Client: My target is a LysM domain-containing protein from Bacillota: MKYRMSLLLDKQEIEIPVLPERLEVGSPGQNETVTVLGLGEINILRKKGLREVAFESFLPIYDAPYVTGKVTKPIEIIKALQAHRDEKKPIRLLLYGSDLDINVNMGIEDLRYEERAGEVGDIYYSIKLKEWKPYSALKLMLPNGKDKVVISSAKRSGRPPAVKTHTVVKGDSMWSICKKRYGDGSKYPQLYAKNKAMIDKRNKGTGLPKYTIYAGQVLQL

My starting design is a 66-residue minibinder: SERERRRRERKMLEDIMDVLFGTYNQMAFDIDDGAVGPDTEALHKKISHILLAMIEATEKEIEKLN

Predicted starting complex, target first:
């Protein structure tokens, strides 16, 4: 596979027109050094931190042999990146043809850009990215009012459950969920039909087939 | 008996479906977690569509045994 680099903004893929001469990849640790009375300093080993990527390049205004694909105005690319950052949306960094194996959702930590005298139209930029993992689903479970304690108490009122849900975890499939919950894996078309809008929306543009489900999705049973 | 043979064959096909669906969705989890690079992701997408075709074919065989 040919070495190339892309940024995916929702469904829009922006291929990096001039590959950076250097790609800095960080994998910081989360180890913590604390002082404990009677022991002195100790190093508490933690899980790895989020990956970091940084690079610099330029966005040419004119087509040239080193530019891949169609030329996009440099300022439009910068505006798209800023809009994504301002909307608090991650981007996906894709590195093809490299053993670095980078295909990771990232937040834009820093974006700097400049125009240089005598090179009007070209934009030189520096970008810093940090791995992003989904986190917002838990926030939606908290009620906004002062009645969240009442909501918790009401769940044990003795009423029979009307409808059950299933939160997708890694290792699940439509078949395995139906097997576990209905006793019959072959009910997957009915499960799909009940959740069609959510499943199709999540799969749109992914290139993955229609029964694909993802960790964190809440399926109506 | 003929009825018992059909039940055993359906069970075998349903076990195959479990494997097909499990493999099918594991590839999506791997892609979503960033566990594979973009070249491997492209291959996984192609394989996922082959697995869907196998799932659809196996479903048709199960229907013949009802």
């Amino acid at each position: 596979m040919k070495y190339r680099m892309s940024l995916l903004l929702d469904k829009q893929e922006i291929e990096i027109p001039v590959l950076p001469e250097r790609l800095e990849v960080g994998s910081p640790g989360q180890n913590e050094t604390v002082t404990v009375l009677g022991l002195g300093e100790i190093n508490i080993l933690r899980k790895k931190g989020l990956r970091e990527v940084a690079f610099e390049s330029f966005l040419p205004i004119y087509d040239a042999p080193y530019v891949t694909g169609k030329v996009t105005k440099p300022i439009e690319i910068i505006k798209a990146l800023q809009a994504h950052r301002d909307e608090k949306k991650p981007i996906r960094l894709l590195l093809y043809g490299s053993d670095l194996d980078i295909n990771v959702n990232m937040g834009i930590e820093d974006l700097r850009y400049e125009e240089r005298a005598g090179e009007v139209g070209d934009i030189y930029y520096s970008i810093k990215l940090k791995e992003w993992k989904p986190y917002s689903a838990l926030k939606l479970m908290l009620p906004n009012g002062k009645d969240k304690v009442v909501i918790s108490s009401a769940k044990r009122s003795g009423r029979p459950p009307a409808v059950k849900t299933h939160t997708v975890v890694k290792g699940d499939s439509m078949w395995s969920i139906c097997k576990k919950r209905y006793g019959d894996g072959s009910k997957y078309p009915q499960l799909y039909a009940k959740n069609k809008a959510m499943i199709d929306k999540r799969n749109k543009g992914t290139g993955l087939p229609k029964y694909t489900i993802y960790a964190g999705q809440v399926l109506q049973l | 008996s003929e009825r018992e043979r059909r039940r055993r064959e359906r069970k075998m096909l349903e076990d195959i479906m479990d494997v097909l669906f499990g493999t099918y969705n594991q590839m999506a989890f791997d892609i979503d977690d960033g566990a594979v690079g973009p070249d491997t992701e492209a291959l996984h997408k192609k394989i996922s569509h082959i697995l869907l075709a196998m799932i659809e074919a196996t479903e048709k065989e199960i229907e013949k045994l009802n």

Where do they meet?

Consultant: Every structure and outcome here is a prediction, not a measurement. The binder's two helices lie mostly against the target's C-terminal region. The first sets Met17 and Phe21 against the target's Trp175 and Tyr188, and Phe29 against the target loop around Gly171. The second follows the target loop from Thr206 to Tyr211.

Client: The binder's Phe21 touches the target's Ser173, Met174, Trp175, Tyr188 and Tyr211. Does F21E make the predicted association less stable?

Consultant: Yes, far less stable, and no reliable binding pose emerges. Glutamate probably pays heavily to shed water among those aromatic rings, and cannot replace phenylalanine's broad nonpolar face.

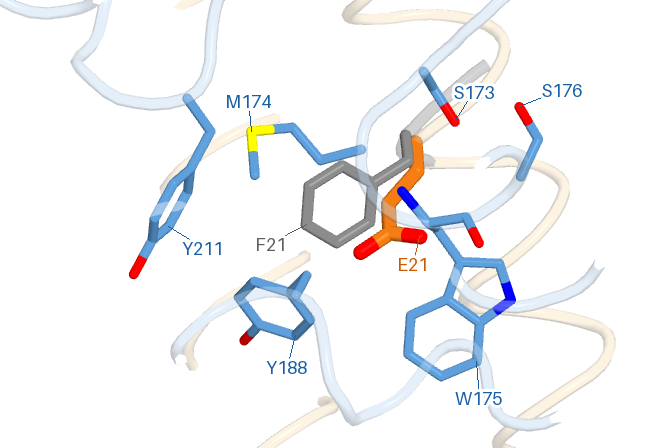
F21E laid onto the earlier pose near target Met174, Trp175, Tyr188 and Tyr211, with the old side chain gray, the new one orange and target residues blue. These views use one predicted model apiece and draw its polar contacts as dashes; some don't hold up in repeat predictions, and the text doesn't count them.

Client: The binder's Phe29 contacts target Val168, Lys170, Gly171, Asp172, Tyr214 and Ala215, while its Gly37 backbone hydrogen-bonds to target Asp101. Can you tell me whether F29V/G37N damages the interface?

Consultant: Yes, predicted binding suffers greatly. Val29 reaches only target Tyr214, Asn37 makes no lasting contact, and binder Asp33 loses its salt bridge to target Lys170. Valine is probably too small to cover this patch, though either change could be responsible.

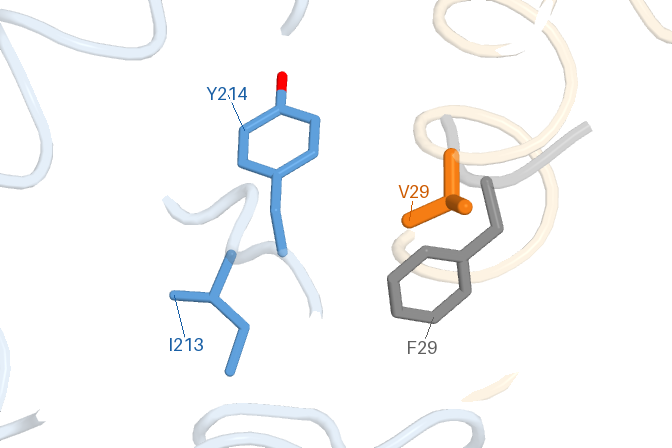
F29V beside target Ile213 and Tyr214, with the old binder laid onto the new pose.

Client: Would G37F alone, replacing that same glycine bonded to target Asp101, outcompete the starting design?

Consultant: No, it is predicted to lose. The hydrogen bond disappears and the ring finds no steady partner. Both replacements at this position lose that bond, so the binder's loop may need glycine's backbone freedom.

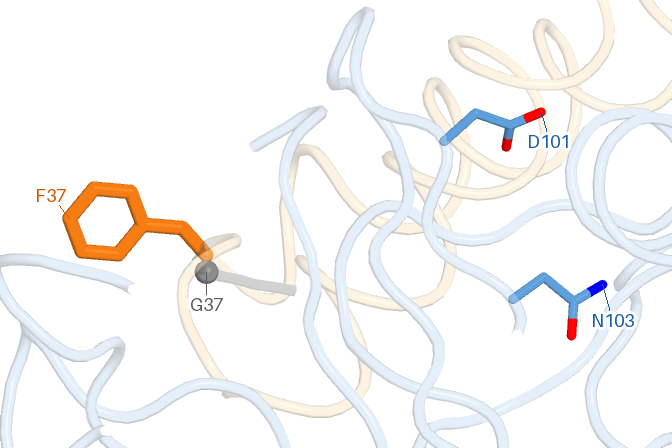
G37F near target Asp101 and Asn103.

Client: Binder Asn25 touches target Ser173 and Ile213, hydrogen-bonding to the latter's backbone, and binder Leu52 rests on target Pro209 and Tyr211. Is N25Q/L52V stronger or weaker than the starting design?

Consultant: Stronger in the prediction, making it the best design so far. Gln25 keeps asparagine's contacts, while Val52 retains only target Pro209. The longer amide may reach its backbone partner more comfortably, but the contacts don't explain the gain, and neither change can be credited alone.

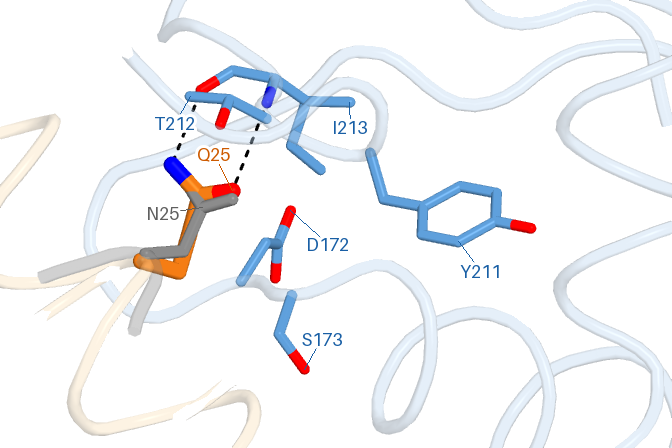
N25Q near target Ser173, Thr212 and Ile213, with the old binder laid onto the new pose.

Client: In that design, binder Lys11 has no regular target partner, and its Tyr24 lies against target Pro209, Tyr211 and Thr212. Does K11N/Y24P make the association less stable?

Consultant: Yes, the computed association is much less stable, with no dependable pose. Proline is the likelier cause, since it lacks the backbone hydrogen a helix needs and would sit within the binding face. K11N may also contribute.

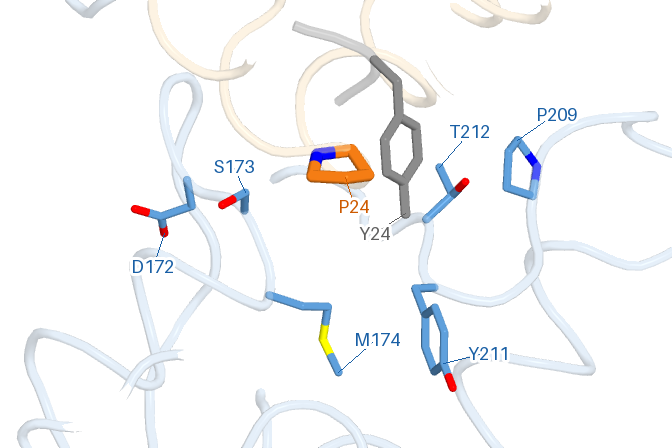
Y24P laid onto the earlier pose near target Pro209, Tyr211 and Thr212.

Client: Does Y24H, swapping that same tyrosine on target Pro209, Tyr211 and Thr212, damage the interface?

Consultant: No, binding is expected to hold. His24 keeps target Pro209 and Thr212 but leaves Tyr211, so a smaller ring seems adequate. A tie isn't carried forward, and Tyr24 stays.

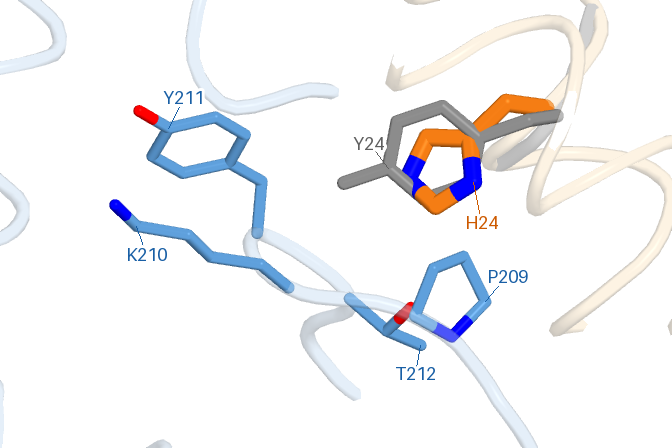
Y24H beside target Pro209 through Thr212, with the old binder laid onto the new pose.

Client: Binder Phe21 now touches target Ser173, Met174, Trp175 and Tyr188. Would the F21R variant outcompete the best design so far?

Consultant: No, it is predicted to lose by a wide margin. Arg21 still meets target Trp175 and Tyr188, even hydrogen-bonding to the tyrosine, but loses the other two. With both charges faring badly, this site appears to prefer a nonpolar ring.

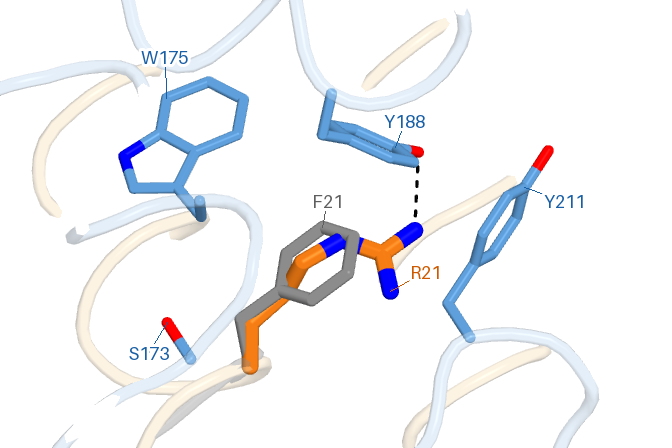
F21R near target Ser173, Trp175, Tyr188 and Tyr211, with the old binder laid onto the new pose.

Client: Thr23, in the binder's first helix, makes no consistent target contact. Is T23E a stronger or weaker binder?

Consultant: Stronger, as modelled, and it becomes the best design so far. The binder repositions, yet Glu23 has no steady partner either, so direct contacts don't explain the gain. Glutamate favors helices more than threonine does, which may help.

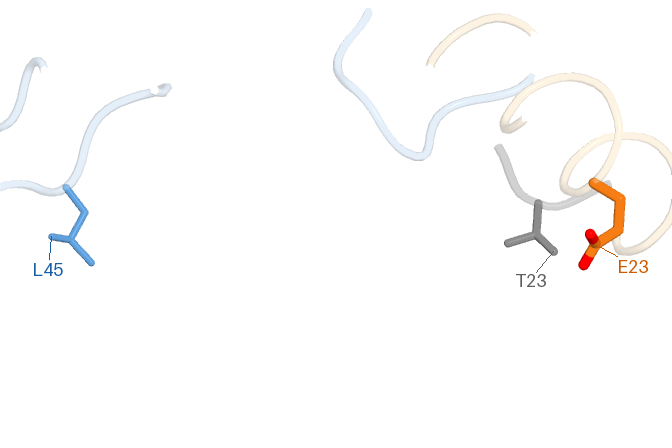
T23E near target Leu45.

Client: Binder Asp18 leans on target Trp175 and forms a salt bridge with target Lys179. Does D18E destabilize the association?

Consultant: No, predicted stability is about the same. Glu18 preserves both interactions, suggesting that either length of acid fits. Asp18 stays.

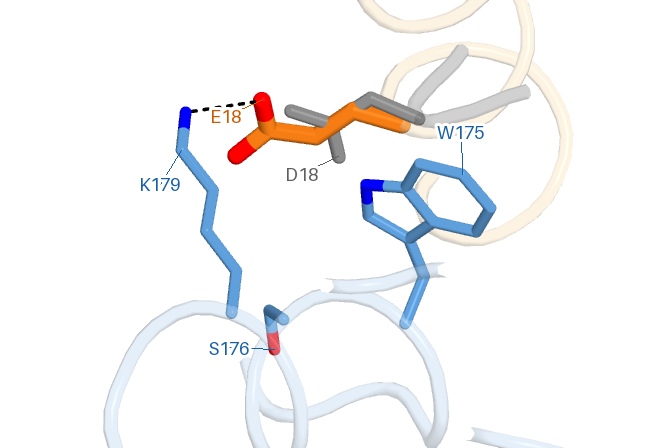
D18E beside target Trp175, Ser176 and Lys179.

Client: Binder Gly22 grazes target Ser173, while binder Gln25 touches that serine and bonds to the backbone of target Ile213. Can you tell me whether G22N/Q25W harms the interface?

Consultant: Yes, modelled binding suffers severely, and the binder has no convincing placement. Tryptophan removes the bonding amide and adds bulk, while asparagine fills space that glycine leaves open. Either could crowd the target's loops.

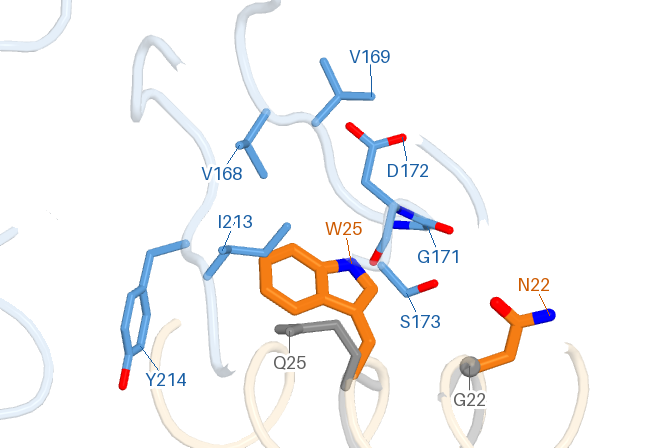
G22N/Q25W laid onto the earlier pose near target Asp172, Ser173, Ile213 and Tyr214.

Client: Binder Tyr24 now lies on target Pro209, Tyr211 and Thr212, bonding to the backbones of the latter two. Binder Pro38 has no steady partner. Would Y24A/P38K outcompete the best design so far?

Consultant: Plausibly not; the predictions look evenly matched, so neither change is kept. The pose moves, and neither new residue engages the target. Unless Lys38 compensates, the tyrosine is dispensable despite its contacts. That suggests proline's trouble at position 24 concerns the backbone.

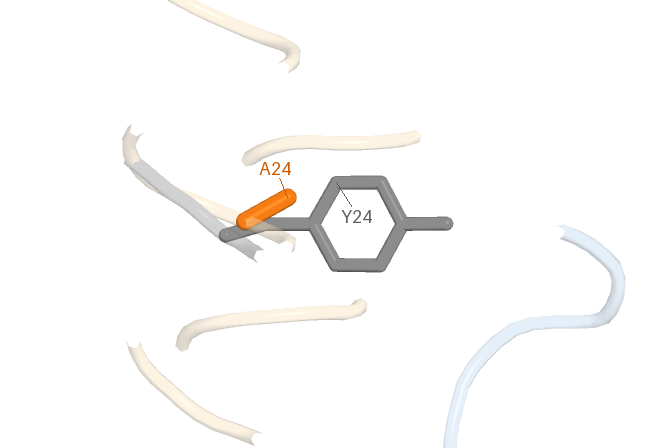
Y24A with the old binder laid onto the new pose and no target residue close enough to draw.

Client: Ile31, late in the binder's first helix, only brushes target Leu208. Is I31K stronger or weaker?

Consultant: Far weaker, by prediction. Lys31 just reaches target Thr206, and the binder shifts. Its Phe21 leaves target Met174, and its Tyr24 and Lys45 lose bonds to the backbones of target Tyr211 and Thr206, respectively. Isoleucine may support the binder's own packing or orientation in a way a charged chain cannot.

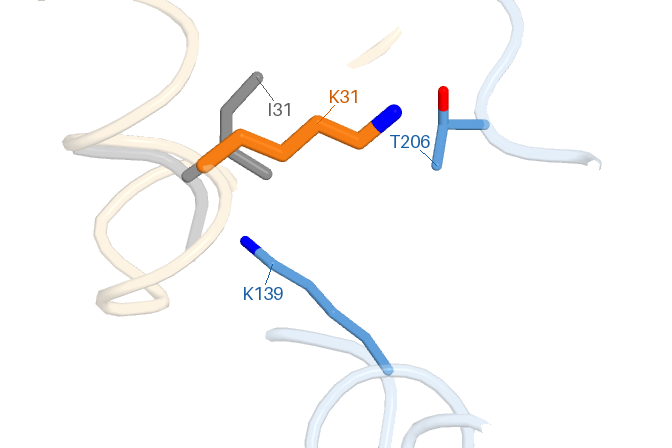
I31K near target Lys139 and Thr206, with the old binder laid onto the new pose.

Client: Glu59, in the binder's second helix, touches and hydrogen-bonds to target Tyr188. Does E59M make the association less stable?

Consultant: No, the computed association becomes more stable, and this is now the best design so far. Met59 lies against target Ser186 and Tyr188, and in the adjusted pose binder Met17 also meets that tyrosine. A flexible nonpolar chain probably suits the ring better than an acid that is costly to bury.

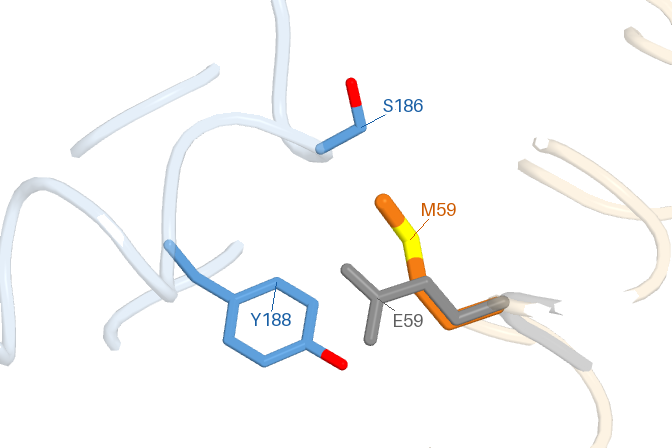
E59M beside target Ser186 and Tyr188, with the old binder laid onto the new pose.

Client: Binder Asp32 forms a salt bridge with target Arg202 and touches target Tyr214, while binder His44 has no lasting contact. Does D32Q/H44Y damage the interface?

Consultant: No, predicted binding holds level, and neither change is kept. Gln32 retains target Tyr214 without the bridge, and Tyr44 finds no partner. The bridge may matter little, or its loss may be offset as the binder shifts and its Phe29 reaches target Ala215.

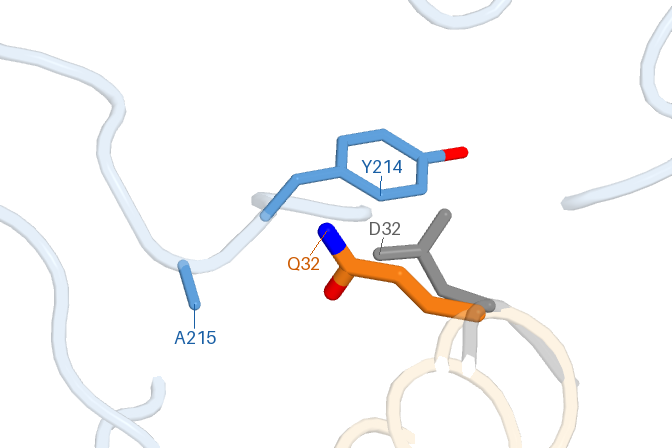
D32Q near target Tyr214 and Ala215, with the old binder laid onto the new pose.

Client: Thr40, early in the binder's second helix, has no regular target partner. Would T40I outcompete the best design so far?

Consultant: Probably not, as they are modelled about even. The pose moves and Ile40 meets target Leu45, but this nonpolar contact apparently brings no net benefit. Thr40 stays.

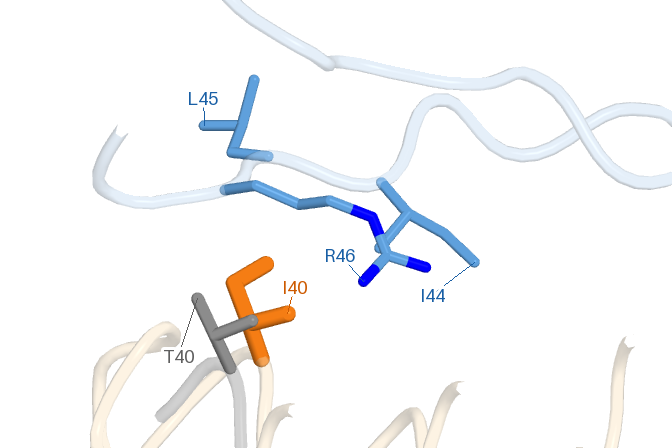
T40I beside target Ile44, Leu45 and Arg46.

Client: Binder Glu56 makes glancing contact with target Tyr211. Is E56P stronger or weaker?

Consultant: It is predicted to be weaker. Pro56 loses that contact, and the binder shifts, its Phe21 trading target Ser173 for Met174 and its Tyr24 losing a bond to the backbone of target Pro209. Proline probably distorts the second helix.

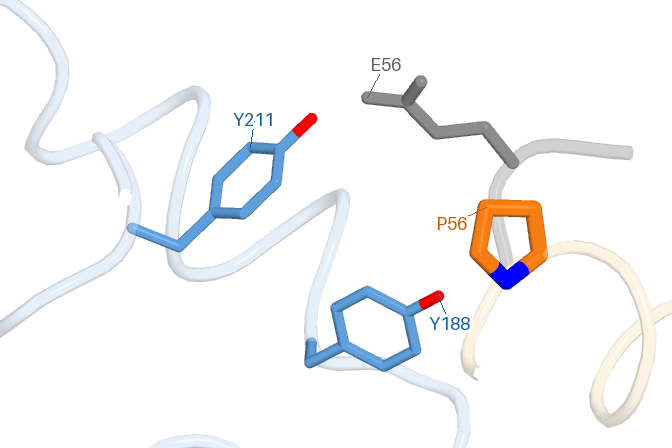
E56P near target Tyr188 and Tyr211.

Client: Ala35, in the binder's connecting loop, doesn't consistently touch the target. Does A35S make the association less stable?

Consultant: No, computed stability is about the same. Ser35 doesn't engage the target either, so the added hydroxyl seems to have little to do. Ala35 stays.

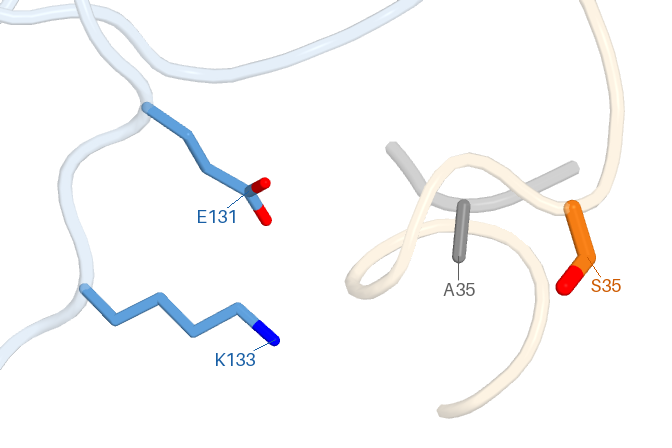
A35S near target Glu131 and Lys133.

Client: Can you tell me whether E56D, shortening the binder glutamate that skims target Tyr211, damages the interface?

Consultant: No, binding is expected to hold, without a gain to carry forward. Asp56 lightly touches target Tyr188 and Tyr211. Binder Phe21 also gains target Tyr211, and binder Gly37 bonds to target Asp101, backbone to backbone. An intact helix seems to matter more here than side-chain length.

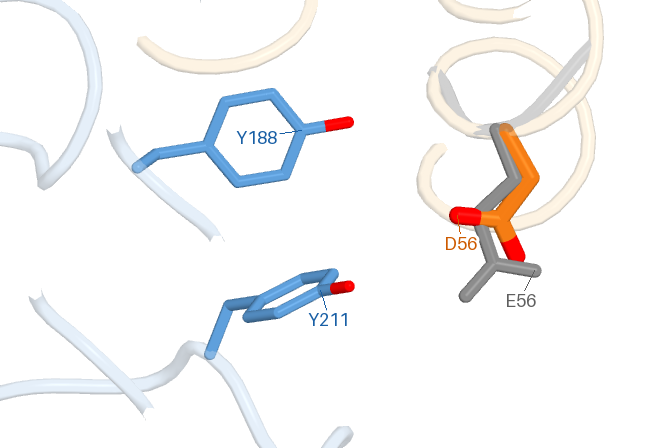
E56D near target Tyr188 and Tyr211, with the old binder laid onto the new pose.

Client: Which design comes out best overall?

Consultant: The one carrying T23E/N25Q/L52V/E59M: SERERRRRERKMLEDIMDVLFGEYQQMAFDIDDGAVGPDTEALHKKISHILVAMIEATMKEIEKLN

It is predicted to bind far better than the start, with a confidently modelled interface. In this complex, binder Glu23 and Asp30 form salt bridges with target Arg46. That may be part of Glu23's value, although its bridge is absent when the change first appears.

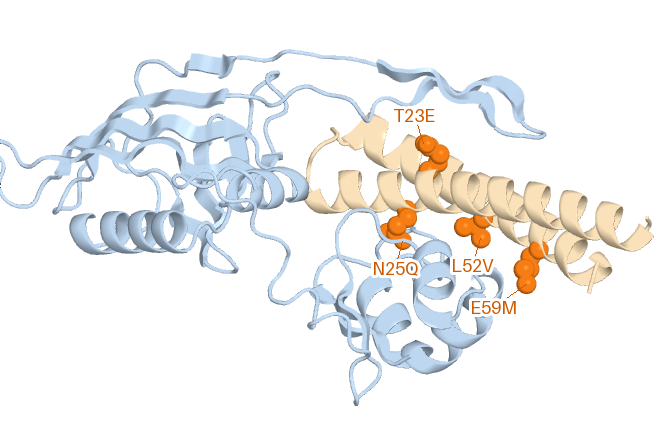
The whole final complex, with the target pale blue, the binder pale orange and side chains that differ from the start as orange spheres.

Client: So what does this target want from a binder?

Consultant: The predictions favor nonpolar cover for the target's Trp175 and Tyr188, supplied by binder Phe21, Met17 and Met59. They also appear to favor a large ring at binder position 29 and an amide at 25 for the backbone of target Ile213, though those positions change only in pairs. Gln25 comes with Val52, which joins binder Ser48 and His49 against target Pro209.

Elsewhere on the binder, they favor glutamate at 23, isoleucine at 31 and glycine at 37. Either acid serves at 18 and 56, and positions 24, 32, 35, 38, 40 and 44 show some tolerance. They disfavor charge at 21, lysine at 31, proline within either helix and, probably, extra bulk around 22 and 25.